Researcher: The target is 60S ribosomal protein L22 from Candidatus Helarchaeota archaeon: MAEDSERDVSVSYVIDADHLTWVEDRLVDELGTFVEERLPAGSVVDRSGKNVLIGFTENRINKRQLKTFLKKFLHKFEIKEKFRVISTADEEFKIQKRKGLDFREL

The starting minibinder is: SEEVLEEVKAEAEEALKLVTSPEDKELAEEARRAYERFRRKGVSKASIVRMLVTMMRSDPESKSVYLVVATEEAPEEFAEYLEENQ

Predicted starting complex, target first:
């Protein structure tokens, strides 16, 4: 009795990109494209709402590797000073807007 | 189990009543389309259920939307997930 096919694809990631939409909604689509180009063959990336969803078929990347890709995305789009990557759950990252200085409230 | 599956379907019926705004309905359609695209490319139902559950937890305001979609598209896998990850 072979059940190997049901165990081959069990891990996925969600990237919460809600804060990116505060700057420009299409950055979420750019994030998806950027990540998809760097994932192993058989990986699938799609958008749902303000989230970028990543599914795998055979090969997956670990969470550290994905975090590296997300940081490179922020660098390429020159928004690293505005956003950071935080782990919000075992299979989730958030692209969180950094708290800026607001001298008007001083 | 069939009991959990029946509970999931009942919960989804109640959740559907809460999916009333144009924004929630559009989000549901986006999620359905994403599910279908993942399935066409070979991503398992179980993996997509995990994505949907992750979004239910991270975005409580949209929980009803993702619960409805998970039950419509993969009720057995969603019930199984709940039994294993209580």
């Amino acid at each position: 009795m072979a059940e190997d096919s049901e165990r081959d694809v069990s891990v996925s990631y969600v990237i919460d990109a809600d804060h990116l939409t505060w700057v420009e909604d299409r950055l979420v689509d750019e994030l998806g494209t950027f990540v998809e180009e760097r994932l192993p063959a058989g990986s699938v990336v799609d958008r749902s709402g303000k989230n970028v969803l990543i599914g795998f078929t055979e090969n997956r990347i670990n969470k550290r590797q994905l975090k590296t890709f997300l940081k490179k995305f922020l660098h390429k789009f020159e928004i690293k000073e505005k956003f950071r990557v935080i782990s919000t759950a075992d299979e989730e990252f958030k692209i969180q807007k950094r708290k800026g200085l607001d001298f008007r409230e001083l | 189990s069939e009991e959990v599956l029946e509970e999931v379907k009942a919960e989804a019926e109640e959740a559907l009543k809460l999916v009333t705004s144009p924004e929630d309905k559009e989000l549901a359609e986006e999620a359905r389309r994403a599910y279908e695209r993942f399935r066409r490319k070979g991503v398992s139902k179980a993996s997509i259920v995990r994505m949907l559950v992750t979004m239910m937890r991270s975005d409580p305001e949209s929980k009803s939307v993702y619960l409805v979609v998970a039950t419509e598209e993969a009720p057995e896998e969603f019930a199984e997930y709940l039994e294993e990850n209580q």

All structures and binding effects here are computed predictions, not measurements.

In brief, what is the predicted binding consequence of p.Met51Phe?

Modeller: A steep decline. Met51, on the binder's third helix, rests against the target's strand residues Ser12, Val14, Leu53 and Ile54. Phenylalanine yields no reliable complex, perhaps because a rigid ring cannot follow the surface as flexible methionine does.

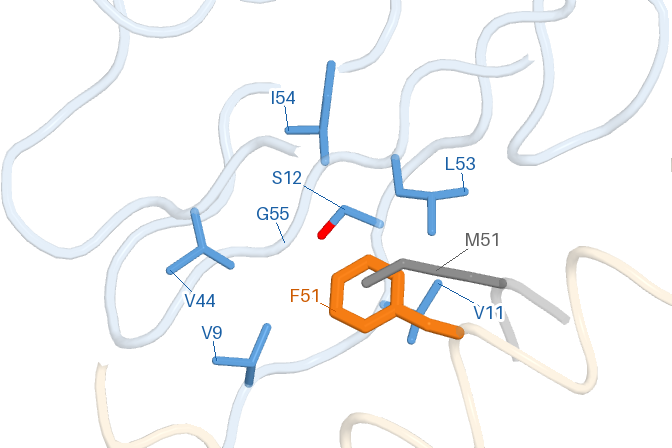
p.Met51Phe near target Ser12, Leu53 and Ile54, with the old side chain gray, the new one orange and target residues blue. In every panel, a dashed line is a polar contact in that particular model; some don't hold up in repeat predictions, and the text doesn't count them.

Researcher: Does p.Met51Val weaken or strengthen the grip?

Modeller: It is predicted to weaken it greatly, leaving the binding arrangement uncertain. Valine is hydrophobic too, but short and branched, and probably cannot span the same patch.

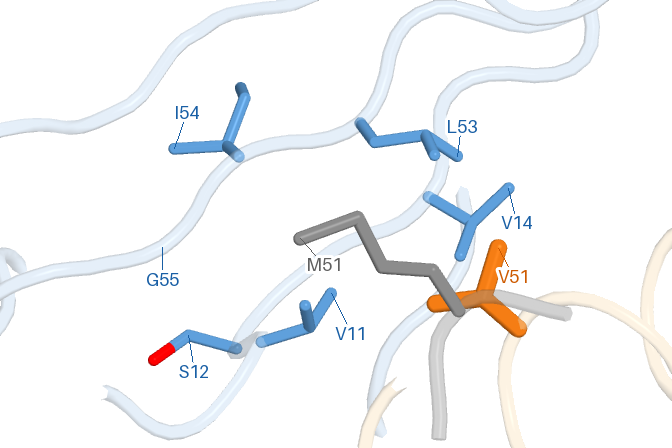
p.Met51Val with target Ser12, Val14 and Leu53.

Researcher: Is the binder worse after p.Met51Arg than the best design so far?

Modeller: Yes, its predicted binding is far worse, with no dependable placement. Arginine is long and flexible, but would bring a charge into largely nonpolar surroundings.

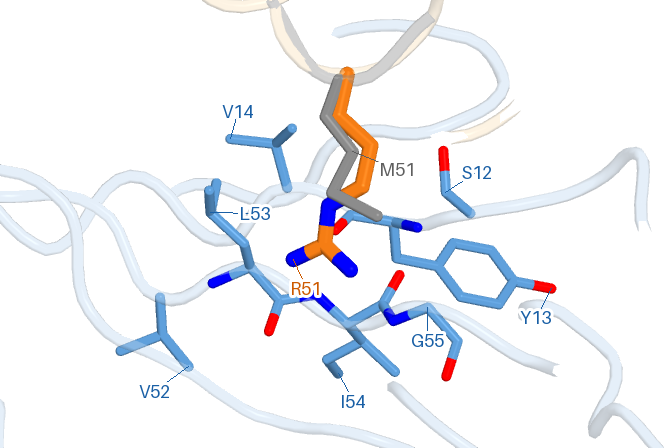
p.Met51Arg laid onto the earlier design's pose, with target Ser12, Val14 and Leu53.

Researcher: Following p.Val43Leu, how does the design compare?

Modeller: It is expected to bind much worse. Val43, in the loop between the binder's second and third helices, sits against target Val44 and Gly55. Leucine keeps these and reaches target Thr57, but binder Phe38 leaves Gly55, and binder Ser47 and Ser58 lose hydrogen bonds to target Ser12 and Glu92 respectively. The extra bulk may shift the whole binder.

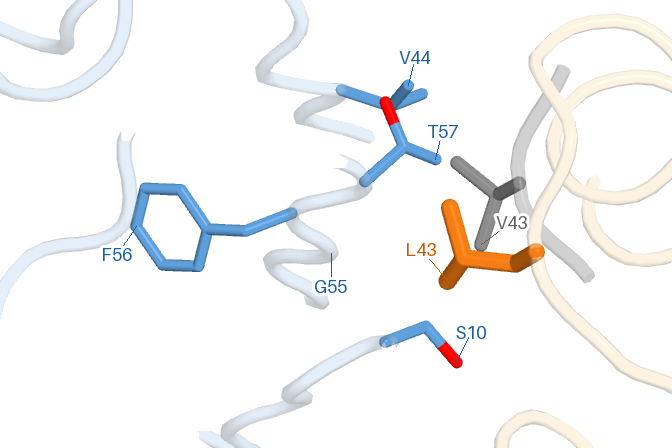
p.Val43Leu with target Val44, Gly55 and Thr57.

Researcher: Is it correct that p.Val43Trp outperforms the best design so far?

Modeller: No, it is predicted to underperform badly, and no convincing complex forms. The large indole seems too much for the space valine fills beside target Val44 and Gly55.

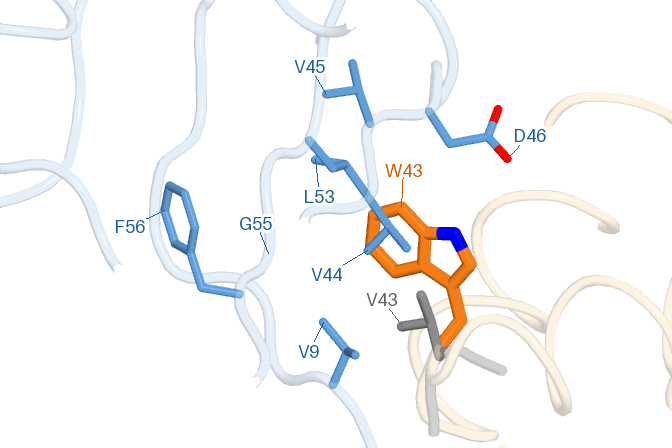
p.Val43Trp with target Val44, Leu53 and Gly55.

Researcher: Would p.Thr54Ser leave binding unaffected?

Modeller: No, predicted binding drops sharply. Thr54, on the binder's third helix, lies against target Val14 and Glu92. Serine still touches Val14 and hydrogen-bonds to Glu92, but binder Met55 loses Val14 and binder Ser58 loses its bond to Glu92. Threonine's methyl group may keep this stretch seated.

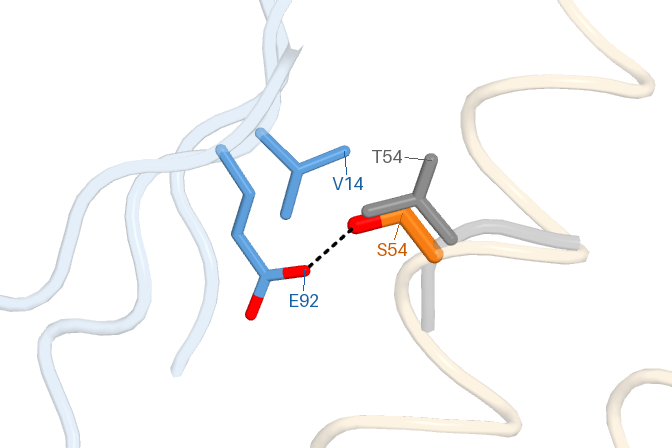
p.Thr54Ser with target Val14 and Glu92.

Researcher: Briefly, what does p.Val43Phe do to binding?

Modeller: A large decline is predicted, with no trustworthy pose. Leucine, tryptophan and phenylalanine all exceed valine in size, suggesting that this loop position has little spare room.

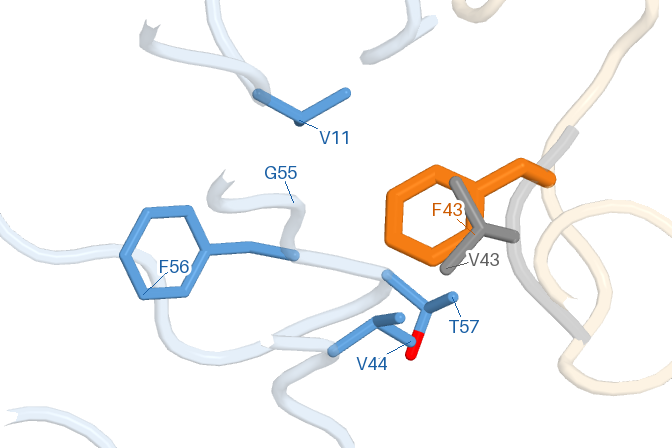
p.Val43Phe with target Val44, Gly55 and Thr57.

Researcher: Does p.Phe38Ile loosen or tighten the hold?

Modeller: It loosens the modelled hold severely. Phe38, on the binder's second helix, covers target Val44, Asp46, Leu53 and Gly55. Isoleucine gives no clear docking, and probably lacks the breadth to cover those neighbouring strands.

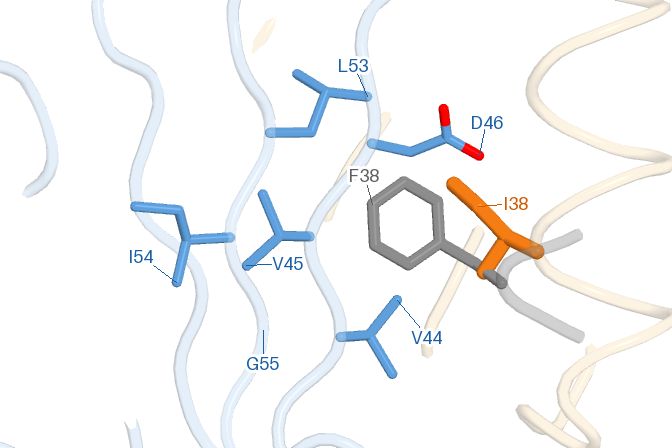
p.Phe38Ile with target Val44, Asp46, Leu53 and Gly55.

Researcher: Does p.Ala34Gly make a worse binder than the best design so far?

Modeller: Yes, it is predicted to bind worse. Ala34, on the binder's second helix, grazes target Asp46, Arg47 and Leu53; glycine brushes only Asp46. Binder Glu30 and Met55 gain contact with target Ser48, but binder Ser47 loses its backbone hydrogen bond to target Ser12. Glycine may also make the helix less stable.

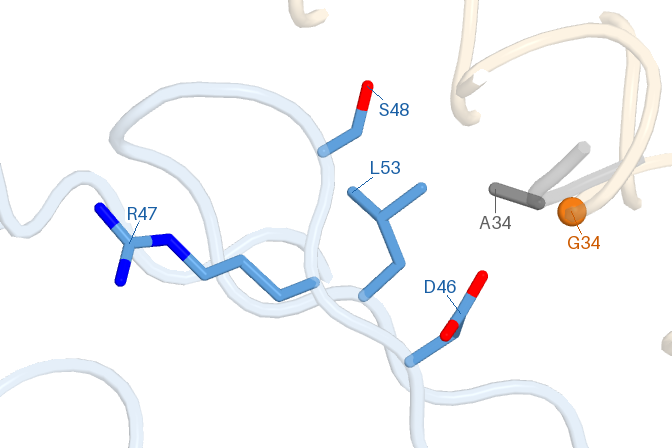
p.Ala34Gly with target Asp46, Arg47 and Leu53.

Researcher: How does binding compare after p.Glu30Arg?

Modeller: It is computed to be far worse, with the pose in doubt. Glu30, on the binder's second helix, hydrogen-bonds to the backbone of target Gly49. Arginine reverses the charge and cannot accept such a bond, which may explain the loss.

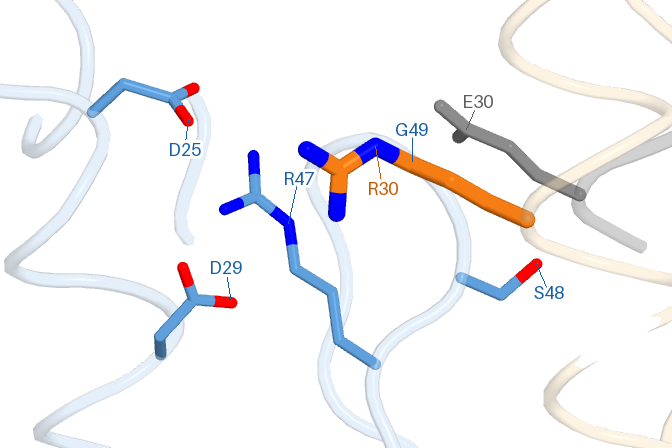
p.Glu30Arg with target Arg47, Ser48 and Gly49.

Researcher: Is it fair to say p.Arg37Phe outperforms the best design so far?

Modeller: Yes, it does in the predictions, and it is carried forward. Arg37, on the binder's second helix, forms a salt bridge with target Asp46. Phenylalanine gives that up but lies against both Asp46 and target Val44, so nonpolar coverage seems worth more here. Binder Ser47 also gains a hydrogen bond to the backbone of target Ser10, while binder Met51 loses target Val14.

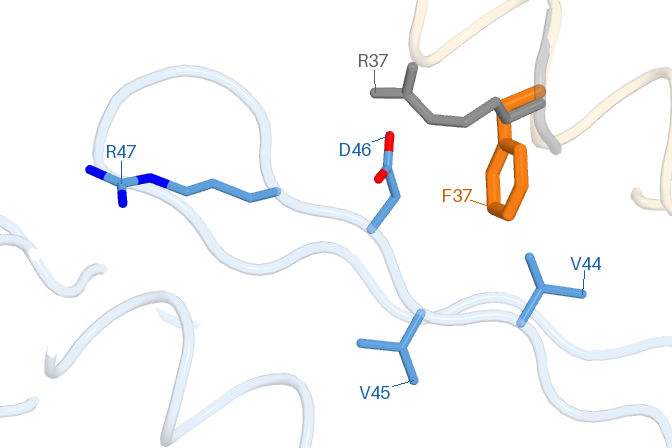
p.Arg37Phe with target Val44 and Asp46.

Researcher: With Phe37 in place, would p.Phe38Leu leave binding unaffected?

Modeller: No, expected binding falls steeply, and no credible complex emerges. Neither leucine nor isoleucine replaces the ring over target Val44 and Leu53, so its broad, flat shape probably matters beyond hydrophobicity.

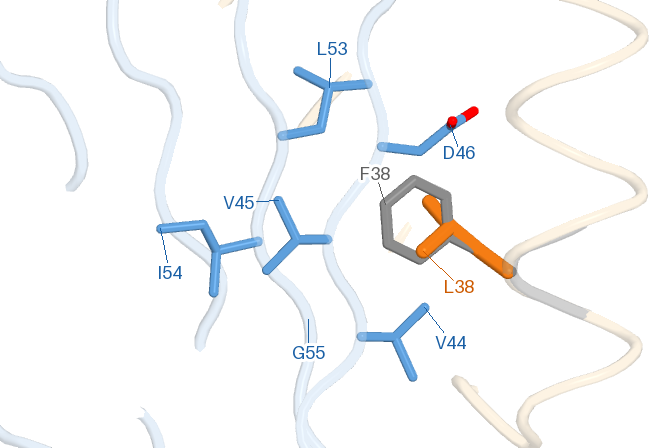
p.Phe38Leu laid onto the earlier design's pose, with target Val44, Asp46 and Leu53.

Researcher: In short, what does p.Met51Phe do on this background?

Modeller: It brings another major predicted decline. Binder Met51 now rests on target Ser12 and Leu53, and the ring again leaves the pose unresolved. Having Phe37 does not rescue it.

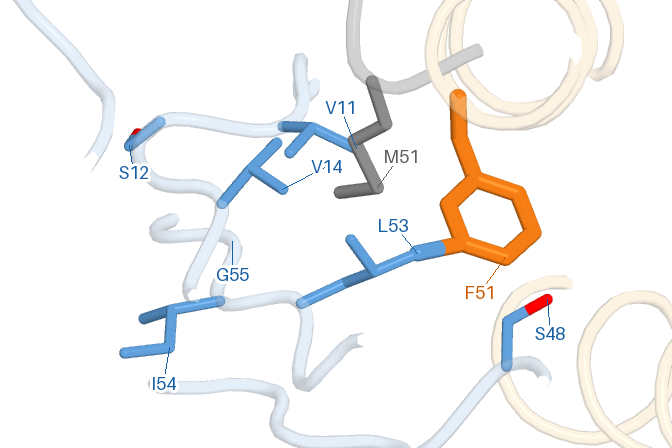
p.Met51Phe with target Ser12, Val14 and Leu53.

Researcher: Does p.Ala31Gln weaken or strengthen the grip?

Modeller: It weakens the predicted grip markedly, with no reliable placement. Ala31, on the binder's second helix, only skims target Ser48. So light a contact does not explain the loss, though glutamine may crowd the interface or the binder's own fold.

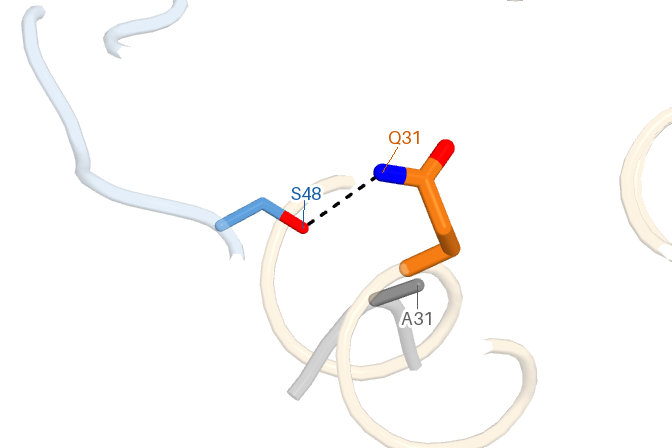
p.Ala31Gln with target Ser48.

Researcher: Is binding worse after p.Ser47His?

Modeller: Yes, much worse by prediction, and the docking becomes uncertain. Ser47, on the binder's third helix, nestles against target Ser10, hydrogen-bonding to its backbone, and bonds through its own backbone to target Ser12. A bulky imidazole probably prevents so close an approach.

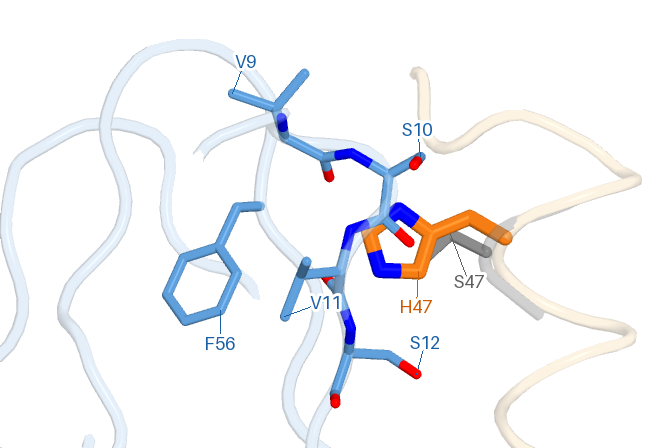
p.Ser47His laid onto the earlier design's pose, with target Ser10, Val11 and Ser12.

Researcher: Following p.Met51Ala, how does the binder compare with the best design so far?

Modeller: It is expected to bind far worse, with no dependable pose. Alanine probably leaves a gap over target Ser12 and Leu53. Smaller, aromatic and charged replacements all fare poorly, pointing to a need for a long, pliable, nonpolar chain.

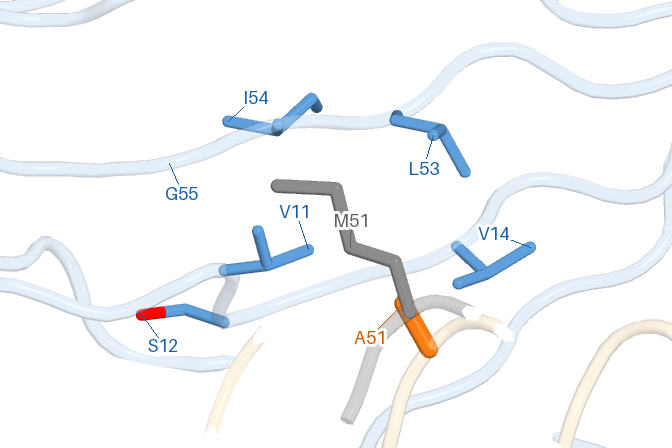
p.Met51Ala with target Ser12, Val14 and Leu53.

Researcher: Is it correct that p.Leu27Arg outperforms the best design so far?

Modeller: Correct, it is predicted to bind better, and it is kept. Neither leucine nor arginine at this position on the binder's second helix touches the target consistently. Nearby, binder Glu30 gains contact with target Ser48, but the contacts do not clearly explain the improvement.

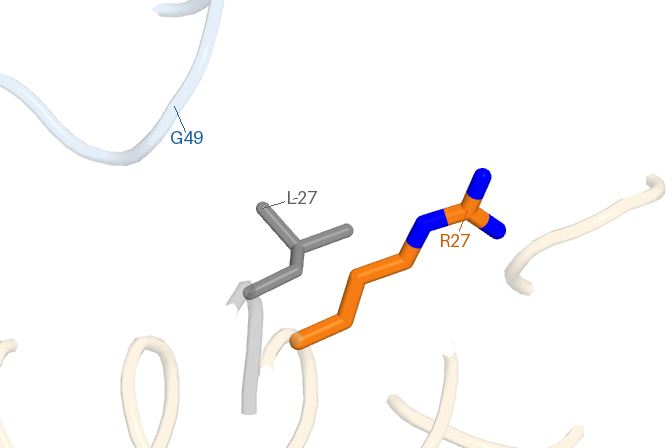
p.Leu27Arg with target Gly49.

Researcher: Which design is best overall?

Modeller: The one carrying p.Leu27Arg + p.Arg37Phe, predicted to bind far better than the start, with a confidently modelled interface: SEEVLEEVKAEAEEALKLVTSPEDKERAEEARRAYEFFRRKGVSKASIVRMLVTMMRSDPESKSVYLVVATEEAPEEFAEYLEENQ

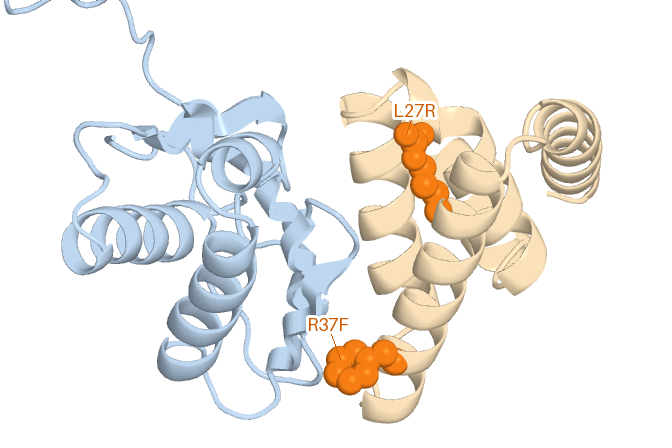
The final complex, with the target pale blue, the binder pale orange and side chains that differ from the start as orange spheres.

Researcher: What does this target want from a binder?

Modeller: The predictions favor close nonpolar coverage of its strands around Val14, Val44 and Leu53. On the binder, that means aromatic rings at 37 and 38, compact valine at 43, flexible methionine at 51 and threonine at 54, alongside Met55, which is untested.

Around that patch they favor serine at binder position 47, alanine at 31 and 34, glutamate at 30 and arginine at 27, whose benefit may be indirect. In the final model, binder Arg33 and Arg50 form salt bridges with target Asp46 and Glu91 respectively, and binder Ser58 hydrogen-bonds to target Glu92, though no change tests these directly.

The predictions argue against added bulk at binder positions 31, 43 and 47, trimming 34, 38 or 54, reversing the charge at 30, and putting a short, aromatic or charged side chain at 51.